How does a small helical protein grip a surface that is greasy in one place and charged right beside it? That was the problem posed by the MazG nucleotide pyrophosphohydrolase domain from Chthonomonas, whose helices displayed aromatic and aliphatic side chains among carboxylates and arginines.

The target sequence was: MTDGHKRHLMATLLAIEEASRQIEQVAREGRSPSGNNRLTPLDPASWAVFADALQHMYVDLQACIKQLLPQELAEQEHREGLSVTLYWLSVLLLHLDEEIVEDLDPKKTIPKFGPLEPAEREALEAVVARLHEAVERMRRQIERLRHPSEQE

The starting minibinder, 89 residues long, was: LSKRARELIEEYGVDPEDVEDIKDLAITVLEETVARLPNPRDRAASLKPMELAKKMLVKIYKRGNLAALQRKLDAFAEFSEMVERMLRQ

Predicted structure:
């Protein structure tokens, strides 16, 4: 298969899987694609027929991807893992930023322990500013990785 | 609050003005979302970051900062949507 075949097949197989998930959501829960939940779900016997057919479809789609598109599957798993990593980096950076503002900033928590000498205050203000700049640089890099098609 | 966060508040029947309810919902959403990650490696890798996020949330809760708790619920609701998209692929 050419690279064009692989991209087309991967996109098509994923679209079929997406559509199948939407069919499941409507049939089991009555949850419309718009999310308004106004549809009547199938009775249990009819749902059982759909669930069996959908399960066979999921198995067949996954087998097809594994047989024909193993590199593309691995690339998708890598992209998913990267998304999880970027999310947790965002959370950790938010935590670091809030700790800097609250616990290291000479204007916030530190005065509760008494006044600082002017040189000490200036030193802490400079460190806080540098730490915020570093956090901001890392946040910008995370955004670039989330949106690689927007390179400008 | 985001659309997803408001849906979660309604689904769980929590009071959006109650700091304890928002804290408890945020923890529940985070834990359930990590458990639903499709790749076991990603679930395992998320355990330590999840515990840190919960400690941060509890610190904010002890200060009574409702707006900050709501911002955290928004972030965890965004994670929930991200994982739902993964499960649909």

Every structure and outcome here was computed, and none was measured in an experiment.

At the outset, binder L30 in helix 2 and S46, P49 and M50 in helix 3 surrounded target W88, while helix 4 lay across target Y87. Each variant was compared with the template, meaning the best design so far, and only an improvement replaced it.

The first variant carried L52Q and I60A, both in helix 3, and was predicted to bind better. Leucine had rested against target L92, which glutamine only grazed, and position 60 made no lasting contact either way. Elsewhere, binder E78 gained a salt bridge to target R146, so the benefit may have been indirect. Both mutations were kept.

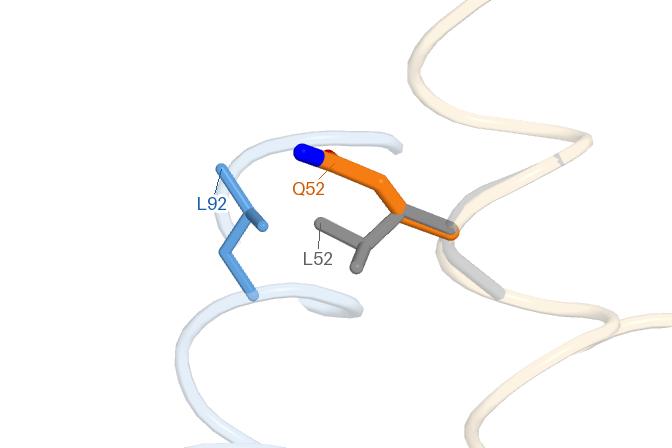
L52Q near target L92, with the old binder overlaid on the new pose, the old side chain gray, the new one orange and the target blue. Here and below, any dashes link polar atoms that lie close in one sampled model; a bond that most other predictions lack is treated as absent in the text.

With E11S in helix 1 and M50R in helix 3, predicted affinity stayed about the same, and the template stood. Neither residue at position 11 engaged the target. Arginine gave up most of methionine's packing on target W88, suggesting some tolerance at position 50.

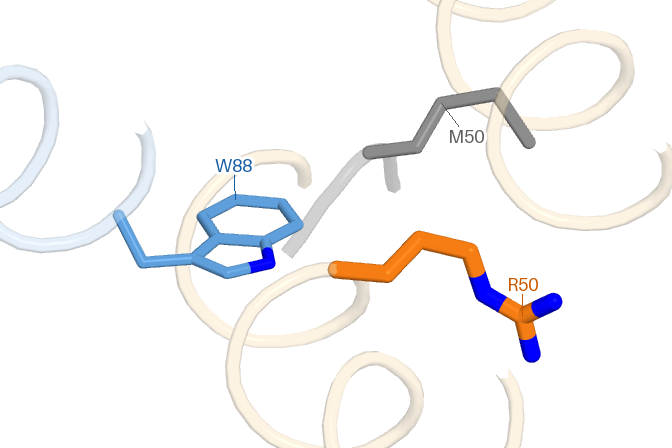
M50R beside target W88.

Next came F79L and R88F in helix 4, and the modelled interaction got stronger. Leucine kept target Y87 but let go of W88, while phenylalanine settled against target E18, which arginine had only brushed. A ring can cover a glutamate's methylene groups, which may have helped, although the two mutations were not separated. Both entered the template.

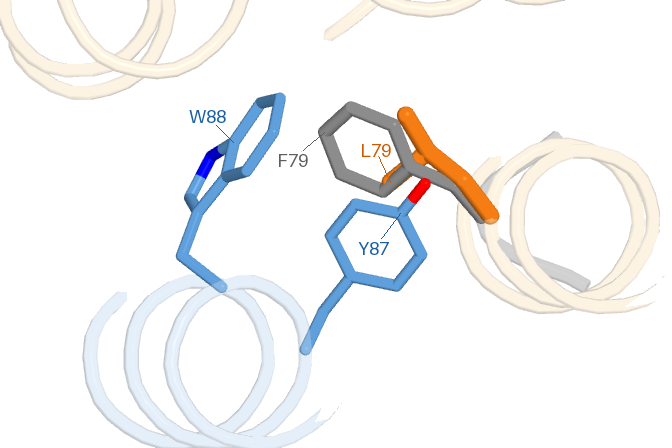
F79L with target Y87 and W88.

Combining E11A, N65R and F76Q gave a far poorer predicted binder, with no reliable placement on the target. In the template, loop residue N65 had hydrogen-bonded to target E102, F76 had skimmed target Y87, and E11 had lacked a steady partner. Since F76 touched the target so lightly, a polar replacement may instead have disturbed the binder's own packing.

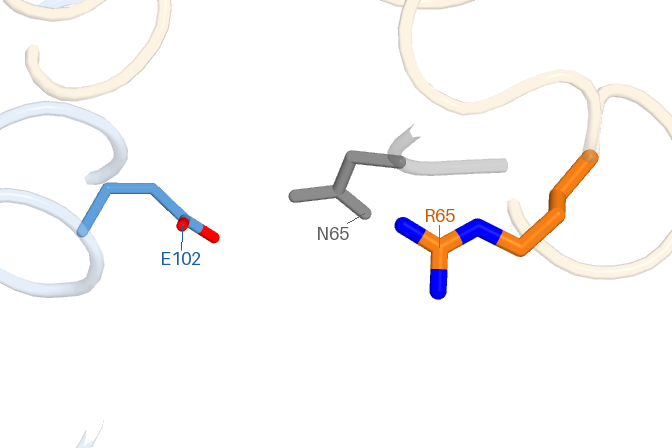
N65R near target E102, drawn on the template's pose.

When K59R, K72Y, S80E and Q89N were made together, predicted affinity increased. In helix 3, R59 bridged target E99 and D103, where lysine had reached only D103. In helix 4, Y72 surrendered lysine's salt bridge to target E98 but kept a hydrogen bond to H95 and packed against L94, H95 and E98. Tyrosine plausibly suited this mixed patch by offering both a ring and a hydroxyl.

Binder R71 took over the E98 bridge, and binder F88 spread onto target R21 and Q25. The binder's new E80 and N89 made little or no contact. All four mutations were carried forward.

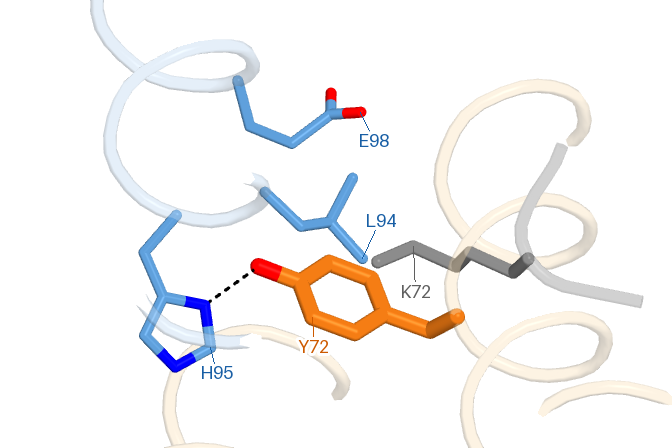
K72Y among target L94, H95 and E98.

The pair P49N and Q70F was expected to hurt. Asparagine still lay against target W88, as proline had, and position 70 in helix 4 stayed out of contact. However, binder Q52 and Y72 lost packing on target H95, and Y72 also on E98, hinting at a shift along the interface.

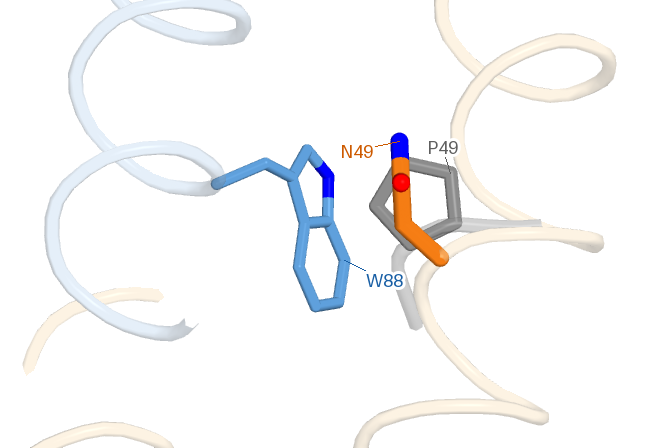
P49N next to target W88.

A variant with R59K, R63S, L79Q and F88N was predicted to bind far worse, and no dependable complex emerged. The two helix 3 arginines had paired with the target's E99 and D103 patch, L79 had covered target Y87, and F88 had lain across target E18, R21 and Q25. Removing a charge and two nonpolar side chains at once probably cost too much.

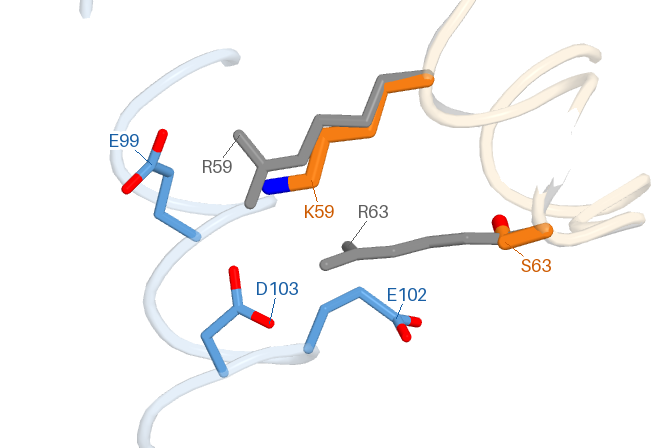
R59K and R63S near target E99, E102 and D103, drawn on the template's pose.

Helix 3 then received R41K, A60I and K62R, yielding a better predicted binder and a new template. Positions 41 and 62 had no stable contact before or after, and the restored I60 only just reached target E98. Binder R63 gained packing on target E102 as N65 lost its hydrogen bond there. These contacts did not clearly explain the gain.

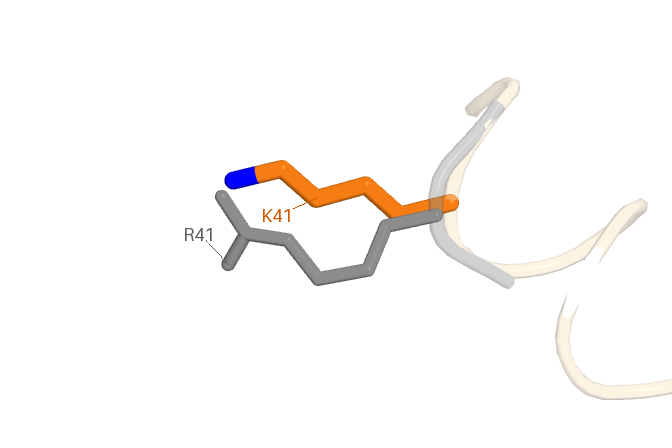
R41K, with no target residue near enough to draw.

With M82V and L87F in helix 4, the modelled interaction got weaker. Methionine had stretched over target S83, V84 and Y87, whereas valine scarcely met S83. F87 kept leucine's contact with target R21 and added E17. Binder E84 and R36 also approached R21, one attracting and one repelling it, and binder F88 left target Q22. Valine's short reach was a likely cost.

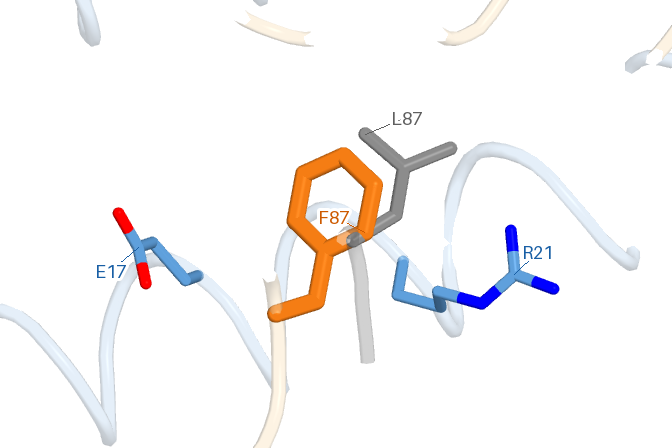
L87F with target E17 and R21.

Y72L and L87E, also in helix 4, decreased predicted affinity. Of tyrosine's target partners, leucine retained only L94, and it could not hydrogen-bond to H95. Binder E87 traded packing on target R21 for a place near the like-charged E18, and neighbouring F88 lost part of its footing. Either mutation could have been responsible.

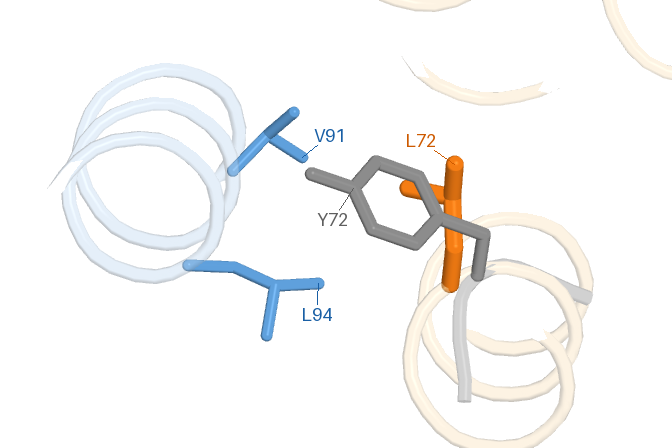
Y72L near target V91 and L94, with the old binder overlaid on the new pose.

The variant bearing A75V and F88L was predicted to bind worse. Valine touched target L94 but lacked alanine's backbone hydrogen bond to target Y87. Leucine held none of phenylalanine's contacts with target E18, R21, Q22 and Q25, suggesting that a broad ring spanned those side chains more easily.

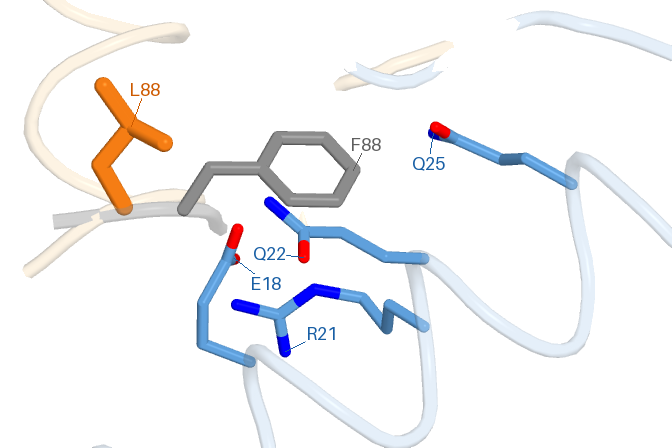
F88L opposite target E18, R21, Q22 and Q25.

After P49I and M82W, the modelled interaction became much weaker, and the binding arrangement was uncertain. P49 had sat against target W88, and M82 against target S83, V84 and Y87. Bulkier residues may have crowded these sites, particularly a rigid indole replacing a flexible chain.

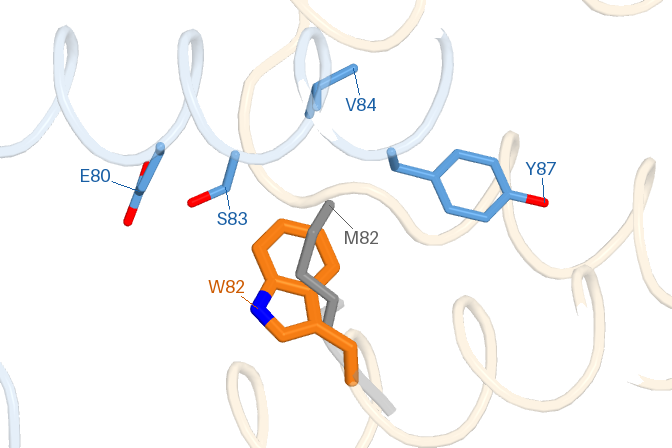
M82W with target E80, S83, V84 and Y87.

Together, D42L, M50L, M82Y and M86E were expected to hurt greatly, leaving no trustworthy pose to inspect. The original residues had lined the target helix from E80 to W88. Binder M86 had lain against target E80, so glutamate there may have been repelled, and tyrosine may have fitted poorly in place of M82.

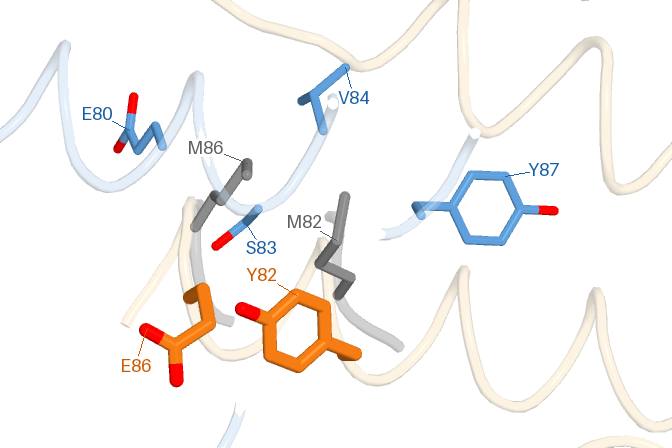
M82Y and M86E near target E80, S83, V84 and Y87, drawn on the template's pose.

For S46K, Q52L and L87I, predicted affinity decreased sharply, and the new contacts could not be assigned. Binder S46 had both touched and hydrogen-bonded to target W88, while Q52 had met target H95 and L87 target R21. A long, charged lysine probably struggled in serine's small space, though it was never tried alone.

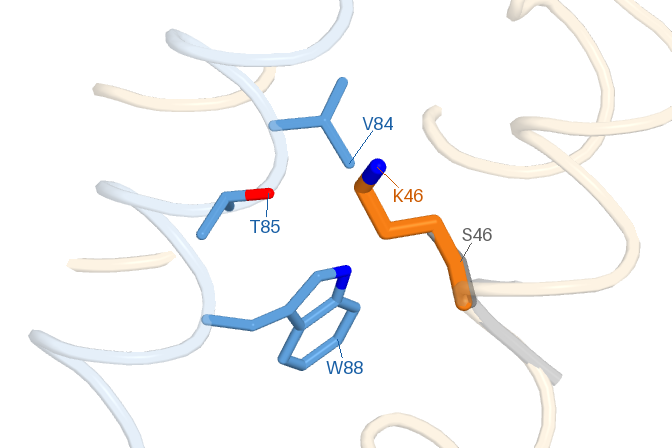
S46K near target V84, T85 and W88, drawn on the template's pose.

E11D, A53M and R63I made a much poorer predicted binder. By now binder E11 had formed a salt bridge with target R38, which the shorter aspartate missed. Isoleucine lost arginine's bridge to target D103 and its packing on E102. In helix 3, M53 pressed on target V91, which alanine had only grazed, and perhaps wedged the surfaces apart, since binder Y72 lost target H95 and E98.

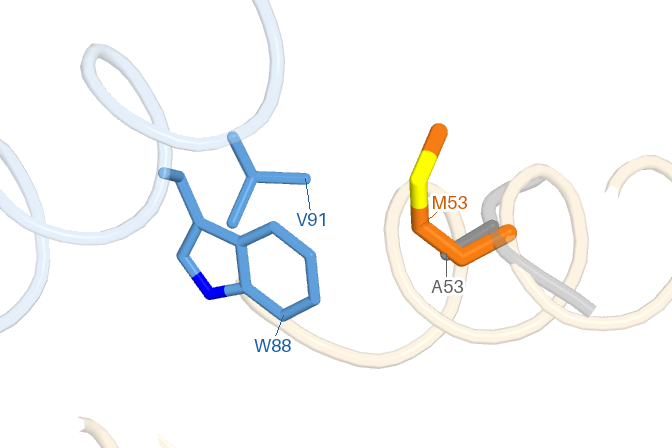
A53M near target W88 and V91, with the old binder overlaid on the new pose.

With N39S and R63F, the design was predicted to bind worse. The loop serine dropped a faint contact with target E77, and phenylalanine engaged neither E102 nor D103 on the target. As with serine and isoleucine at position 63, the missing positive charge was a plausible cause.

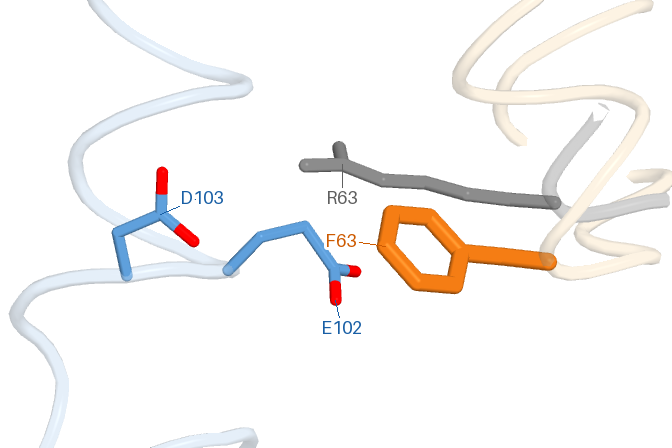
R63F opposite target E102 and D103.

The best design overall was therefore the template formed by R41K, A60I and K62R, and it was predicted to bind far better than the start. It carried R41K, L52Q, K59R, K62R, K72Y, F79L, S80E, R88F and Q89N, with position 60 back at isoleucine.

Its sequence was: LSKRARELIEEYGVDPEDVEDIKDLAITVLEETVARLPNPKDRAASLKPMEQAKKMLVRIYRRGNLAALQRYLDAFAELEEMVERMLFN

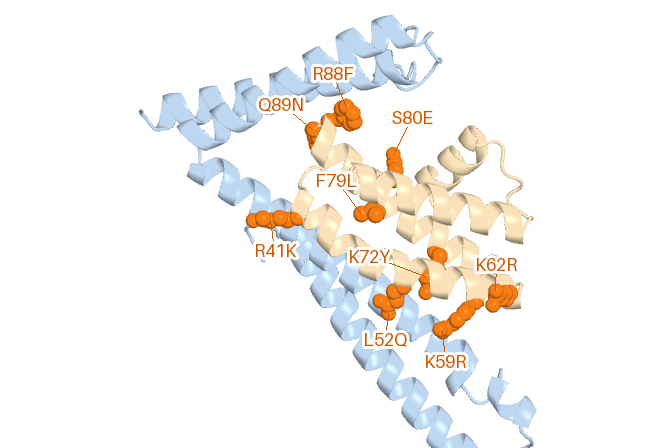
The whole final complex, with the target pale blue, the binder pale orange and side chains that differ from the start as orange spheres.

So what did this target want? Around target W88 and Y87, the predictions favored a close fit from small binder residues, S46, P49 and A75, together with nonpolar L30, L79 and flexible M82, extended by M86. They favored rings at the mixed patches: tyrosine at 72 for target L94, H95 and E98, and phenylalanine at 88, beside L87, for the target helix bearing E18 and R21. Binder arginines at 59, 63 and 71 answered the target's acidic stretch, while binder E11 and E78 paired with its arginines.

Because mutations always came in groups, the warnings remained inferences. The predictions disfavored variants that added bulk at binder positions 46 or 53, replaced M82 with a short or aromatic residue, removed the rings at 72 or 88, neutralized R63, or set glutamate at 86 or 87 next to the target's own carboxylates.